Substitutions in a minibinder against succinylglutamate desuccinylase/aspartoacylase

The target was succinylglutamate desuccinylase/aspartoacylase from Cellvibrionaceae.

Target sequence, possibly a single domain: MKHVAANTTLLHAETSDPIALTRIYNTKVNLTIWDRPLNNHLQGYTRSLCTSHQQLQIKFCGNLTAIEKHLQFELPANAGKQDFIDDVVLLVDMFSELFEMGNVGLRLAVLTKAMCPRFHVDNVPVRLITTYYGAATEWVDNQHTWRDERGRVEVSDLARIQNLQAGQVSLFKGETWIGNKGKGVVHRSPVADTNNPRCVLTLDCV

Starting binder: MSDKEKKMFLAAKYATKWWREGGKKLSSEEGEEFLDILKEAANNPEISVEEYDKFAEELVDEFLKLL

Computed backbone of the complex, before any changes:
Amino acid sequence: MKHVAANTTLLHAETSDPIALTRIYNTKVNLTIWDRPLNNHLQGYTRSLCTSHQQLQIKFCGNLTAIEKHLQFELPANAGKQDFIDDVVLLVDMFSELFEMGNVGLRLAVLTKAMCPRFHVDNVPVRLITTYYGAATEWVDNQHTWRDERGRVEVSDLARIQNLQAGQVSLFKGETWIGNKGKGVVHRSPVADTNNPRCVLTLDCV
Amino acid sequence: MSDKEKKMFLAAKYATKWWREGGKKLSSEEGEEFLDILKEAANNPEISVEEYDKFAEELVDEFLKLL
Repeated sequence: MKHVAANTTLLHAETSDPIALTRIYNTKVNLTIWDRPLNNHLQGYTRSLCTSHQQLQIKFCGNLTAIEKHLQFELPANAGKQDFIDDVVLLVDMFSELFEMGNVGLRLAVLTKAMCPRFHVDNVPVRLITTYYGAATEWVDNQHTWRDERGRVEVSDLARIQNLQAGQVSLFKGETWIGNKGKGVVHRSPVADTNNPRCVLTLDCV
Repeated sequence: MSDKEKKMFLAAKYATKWWREGGKKLSSEEGEEFLDILKEAANNPEISVEEYDKFAEELVDEFLKLL
């Protein structure tokens, strides 16, 4: 199951079951990926958000019940809305359980530009990111990265850019996870524009 | 959600408890063995969601007592 490279580089863990996310607590794992399908109703709904609601920006902090009520109120009516809300609530529930949080910081957006196109690391302990529609986050192995004299992230010309896929649920360790300074997952936003929008969910510790 | 999916989310819940409360004291190999046990039972169609929840809770509690 777990490979031996743990003594040379930080690892990612990817499986088709949600237990993959719990490996974030392994000190040698920097990135966990739950590879899962999205049902057709959910996909249809998020496509409708991207085609008809490109200004959608939801930022909210609350417990599970408050988040569900907020999404019911803020999200436009369309086929698949409840399937989408159920999925977001599932991810919030998992995130709150994983990190013992009563309240979770939620950002849900349709993006028509790359918000963070430069390779960077997050200055938080951990972040959940999933793309429901469109291009997903790009990342590189930390072995092909370094920090310059000012602490900026640099990426080798030889680095292989790896792409997450829509539907995948990922946890990204950042720089403030205990023991992880200089080791945060190096990643960036993919290209997006009005013809290639993205629907992205981010969950943060609060 | 299917019963298998429900059991897998319960597996993630109990794996999280184990990692948080006991994982510092165990090797990565012992941690993976524990996860394998949780996954095997979650994939067993003869175990109901309710039976799985009880099994996984008791398993975590027993492993934590041995630490």

Every structure and binding outcome here was predicted, with no experimental measurement behind it.

Round 1. Relative to the starting binder, Met8Lys weakened the predicted association with the target. It put a charge in place of a hydrophobic side chain on the binder's first helix. Neither version could be placed reliably on the target, so contacts could not explain the result.

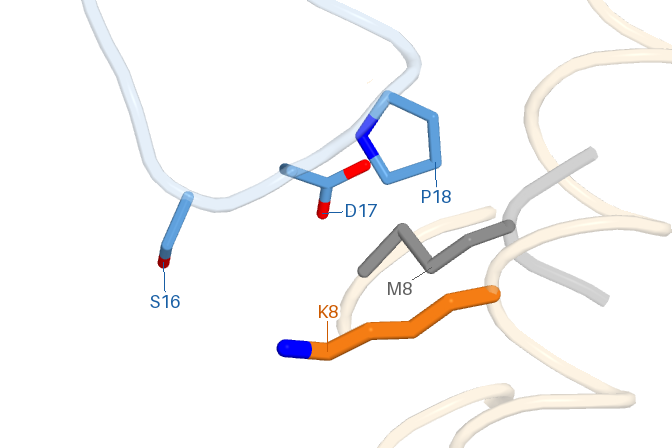
Met8Lys, with the old side chain in gray, the new one in orange, and target Ser16, Asp17 and Pro18 in blue. Here and below, any dashes link polar atoms that lie close in one sampled model; the description keeps to bonds found in a majority of the models.

Round 2. Ala15Arg was predicted to bind worse than the parent sequence, still the starting binder. A long, charged side chain may have been hard to accommodate at this first-helix position, but the binding geometry was too uncertain to tell.

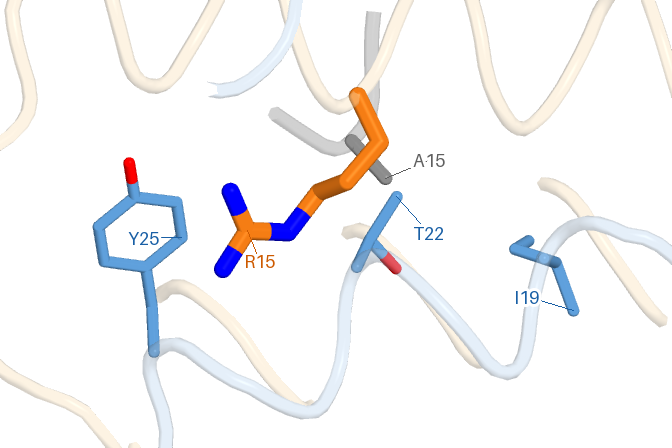
Ala15Arg with target Ile19, Thr22 and Tyr25.

Round 3. The computed affinity of the Trp19Phe + Arg20Asn variant decreased. The pair shrank an aromatic side chain and removed a positive charge on the first helix. Their effects could not be separated, and there were no dependable contacts to interpret.

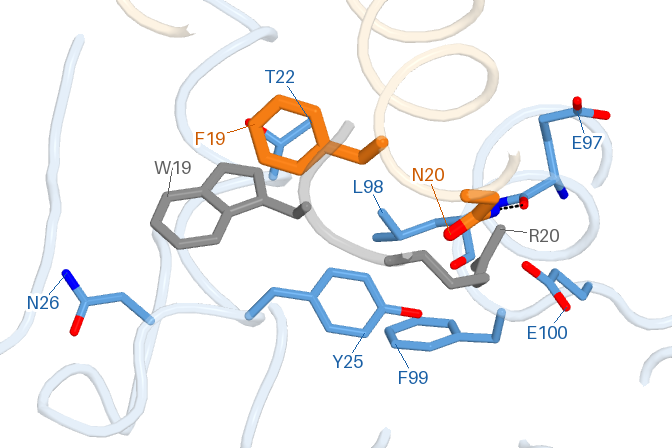
Trp19Phe + Arg20Asn with target Thr22, Tyr25, Asn26 and Glu97 through Glu100.

Round 4. With Glu32Thr + Lys39Asn, the binder was expected to hold the target more loosely. Both substitutions traded charges on the second helix for shorter, neutral polar groups. The binder's placement remained unresolved, leaving the loss unexplained, and the starting binder stayed the parent.

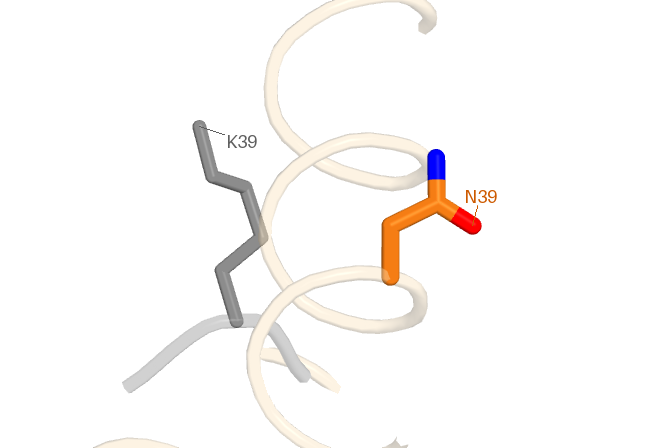
Lys39Asn, with the old binder overlaid on the new pose and no target residue near enough to draw.

Round 5. Ala12Leu greatly strengthened the predicted association. Whereas the alanine version had no well-defined placement, Leu12 on the first helix nestled against target Pro18, Thr22, Met94, Glu97 and Leu98. Its branched side chain probably anchored the binder by filling a largely hydrophobic patch beyond a methyl group's reach. This variant became the parent sequence.

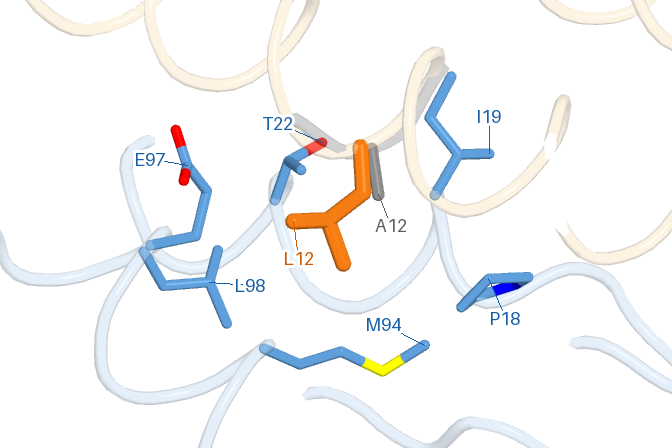
Ala12Leu with target Pro18, Ile19, Thr22, Met94, Glu97 and Leu98.

Round 6. Lys39Ala was predicted to bind about as well as the new parent and was not kept. On the second helix, Lys39 had lain against target Asp17 and Ile19, forming a salt bridge with Asp17 but sitting near the target's positive Arg23. Alanine only grazed Asp17 and Ile19. Relief from repulsion may have offset the lost attraction and packing, although contacts also shifted elsewhere.

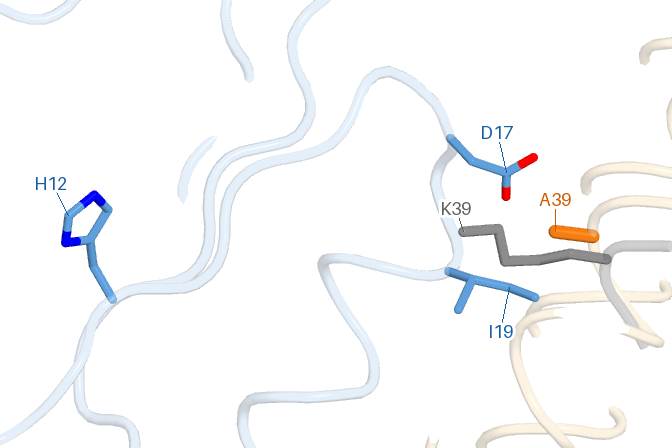
Lys39Ala with target His12, Asp17 and Ile19.

Round 7. The Lys13Met variant's computed affinity fell sharply. Methionine rested against target Glu97 from the first helix, as lysine had, which suggested that the positive charge near this acidic residue mattered, even without a modelled salt bridge. Binder Leu12, Ser28 and Glu32 also lost interactions with target Thr22, Asn26 and Arg23, respectively.

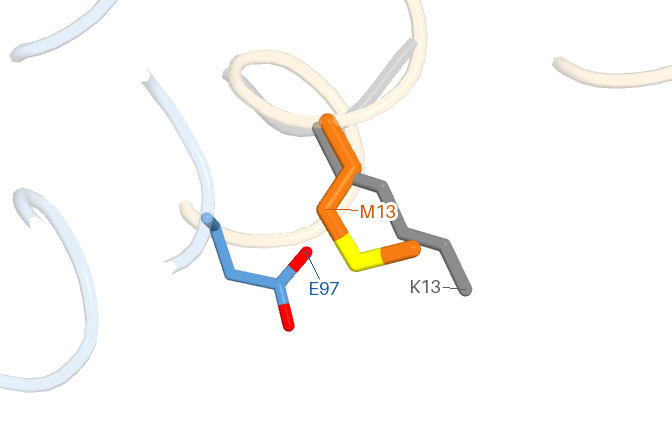
Lys13Met with target Glu97.

Round 8. With Lys13Tyr, the binder was expected to bind far more loosely. The ring scarcely met target Glu97, binder Leu12 lost contact with that residue, and binder Trp19 lost a hydrogen bond to target Thr22. A new hydrogen bond from binder Arg20 to the Glu97 backbone evidently did not compensate. Both neutral replacements thus pointed to a role for lysine's charge, and Lys13 stayed.

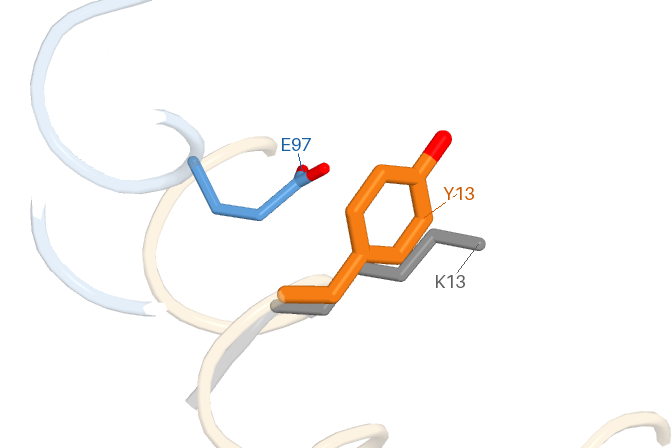
Lys13Tyr with target Glu97.

Round 9. Arg20Leu greatly weakened the predicted association. This first-helix arginine had donated a hydrogen bond to target Tyr25 and formed a salt bridge with target Glu100. Leucine still touched both residues but could make neither polar interaction, so contact alone seemed insufficient here. The interactions lost elsewhere in round 7 disappeared again, and the parent was unchanged.

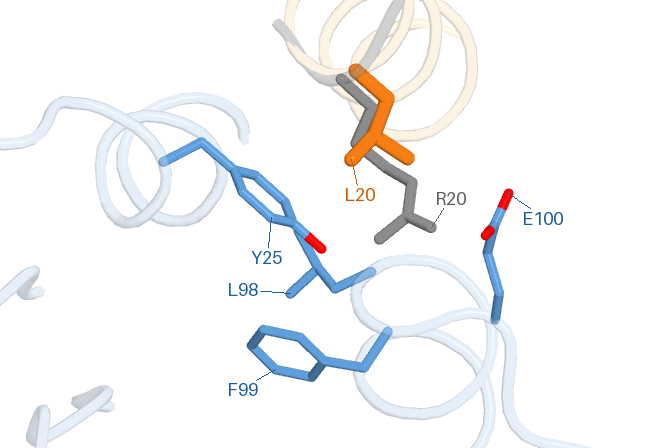
Arg20Leu with target Tyr25, Leu98, Phe99 and Glu100.

Round 10. Lys39Leu was predicted to bind better than the parent sequence. Like alanine, leucine gave up the salt bridge to target Asp17 and removed the charge near target Arg23, but it stayed in close contact with target Asp17 and Ile19. That retained packing probably made the difference. Binder Trp19 gained a hydrogen bond to the target's Thr22 backbone, though this had also appeared with alanine, without a net benefit. Leu39 was carried forward.

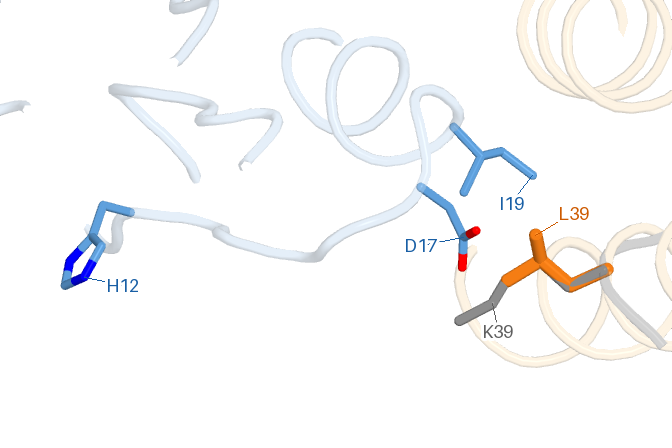
Lys39Leu with target His12, Asp17 and Ile19.

Round 11. The computed affinity of Leu38Phe dropped steeply. On the second helix, leucine had sat against target Ile19, which the larger phenylalanine merely brushed. Hydrogen bonds from binder Trp19 to the target's Thr22 backbone and from binder Arg20 to target Tyr25 also vanished. The rigid ring may have disturbed how the helices were seated, and it was not kept.

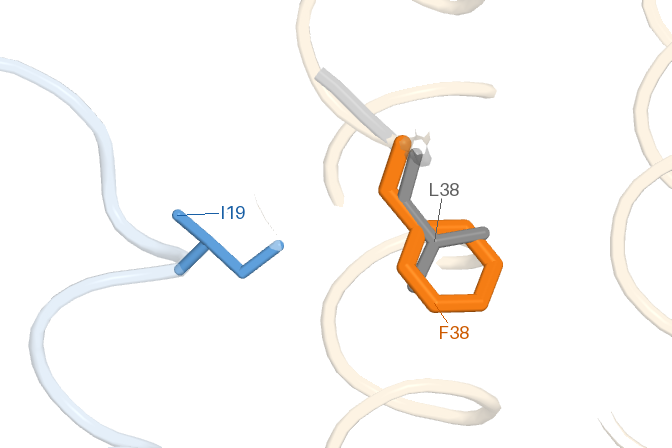
Leu38Phe with target Ile19.

Round 12. With Thr16Arg, the binder was expected to hold the target more tightly. From the first helix, threonine had contacted only target Leu98. Arginine also reached target Tyr25, Phe99 and Glu100, formed salt bridges with Glu97 and Glu100, and hydrogen-bonded to the Glu97 backbone. Its length and charge appeared to suit a hydrophobic patch bordered by acids, although packing also shifted around binder Met8, Leu12 and Ala15. Arg16 joined the parent sequence.

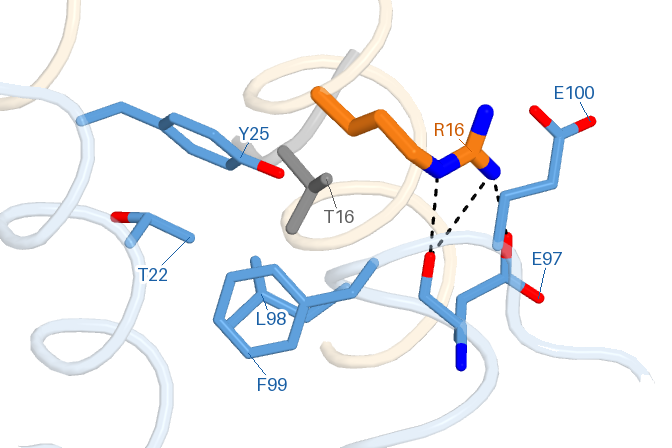
Thr16Arg with target Thr22, Tyr25 and Glu97 through Glu100.

Round 13. Met8Trp greatly weakened the modelled association. Methionine had touched target Pro18, Ile19 and Met94, whereas tryptophan no longer met Met94. Binder Arg16 also lost its salt bridge to target Glu100, and binder Leu39 its contact with target Ala20. A flexible hydrophobic chain probably fitted here better than a bulky ring or the charge tried in round 1, and Met8 stayed.

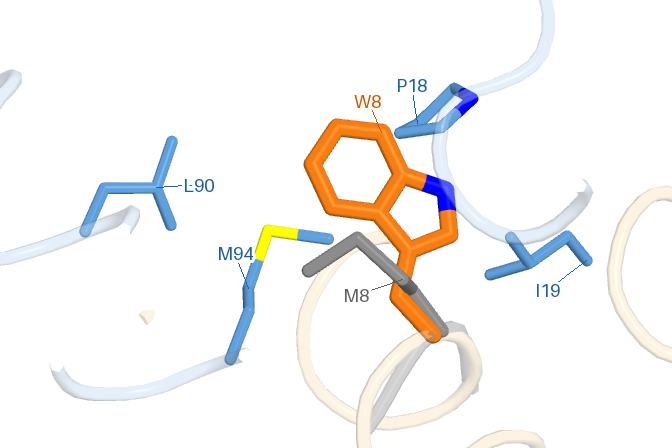
Met8Trp with target Pro18, Ile19, Leu90 and Met94.

Round 14. Phe9Leu was predicted to bind far worse than the parent. The first-helix phenylalanine had spanned Leu90, Asp93, Met94 and Glu97 along a target helix, while leucine reached only Asp93 and Met94. Binder Glu5 picked up contact with target Leu90, but binder Met8, Leu12 and Ala15 each lost some packing. The broad ring seemed necessary to cover this surface and was retained.

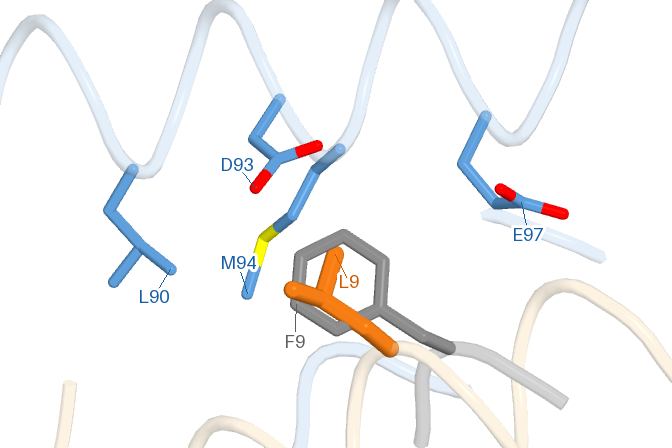
Phe9Leu with target Leu90, Asp93, Met94 and Glu97.

Round 15. The Arg16Asn + Gly31Gln variant's computed affinity increased. Asn16 gave up arginine's salt bridges but stayed against target Tyr25 and Leu98, hydrogen-bonding to Tyr25 and the Leu98 backbone. On the second helix, where glycine had made no lasting contact, Gln31 met the target loop at Asn26 and Thr27 and hydrogen-bonded to Thr27's side chain and backbone. Binder Trp19 and Ser28 gained interactions with that loop, while Trp19 left target Ile178 and binder Arg20 lost some contact with target Phe99 and Glu100. The amides may have suited these exposed polar groups, but neither was tried alone, so neither could take the credit. Both were kept.

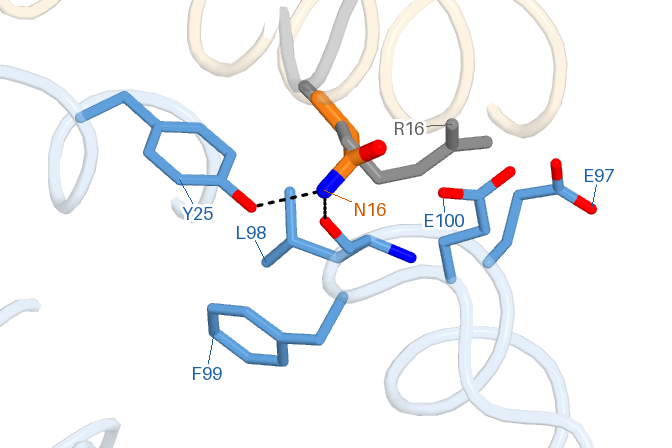
Arg16Asn with target Tyr25 and Glu97 through Glu100.

The best design overall came from round 15. It differed from the start by Ala12Leu + Thr16Asn + Gly31Gln + Lys39Leu and was predicted to bind far better, through a confidently modelled interface.

Final binder: MSDKEKKMFLALKYANKWWREGGKKLSSEEQEEFLDILLEAANNPEISVEEYDKFAEELVDEFLKLL

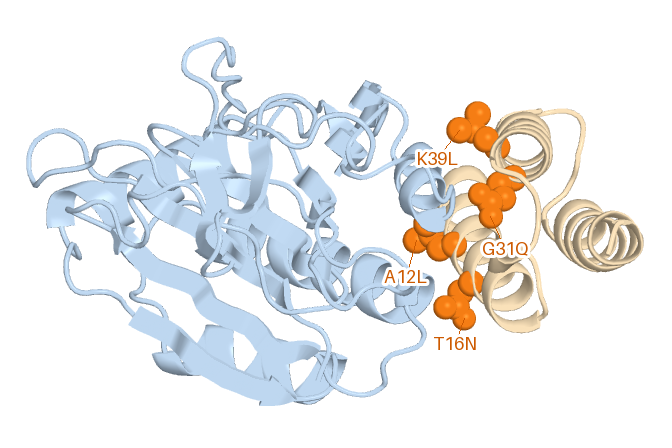
The final complex, with the target in pale blue, the binder in pale orange and side chains that differ from the start as orange spheres.

Taken together, the predictions favored a hydrophobic center on the binder's first helix: flexible Met8, aromatic Phe9 and especially Leu12, gathered around target Met94. Binder Ala15, Trp19 and Leu35 surrounded target Tyr25, and leucine was preferred at binder positions 38 and 39, near target Ile19.

Around that center, they favored positive side chains at binder positions 13 and 20, facing target Glu97 and Glu100. Position 16 did well with hydrogen bonds to the target backbone, from arginine or, better still, from asparagine accompanied by Gln31 at the target's Asn26–Thr27 loop. Binder Glu32 and Asp36 formed salt bridges with target Arg23, though neither was tested alone. The predictions argued against neutralizing binder Lys13 or Arg20, shrinking Phe9, or placing bulky rings at positions 8 and 38, and, with less structural support, against positive charges at positions 8 and 15.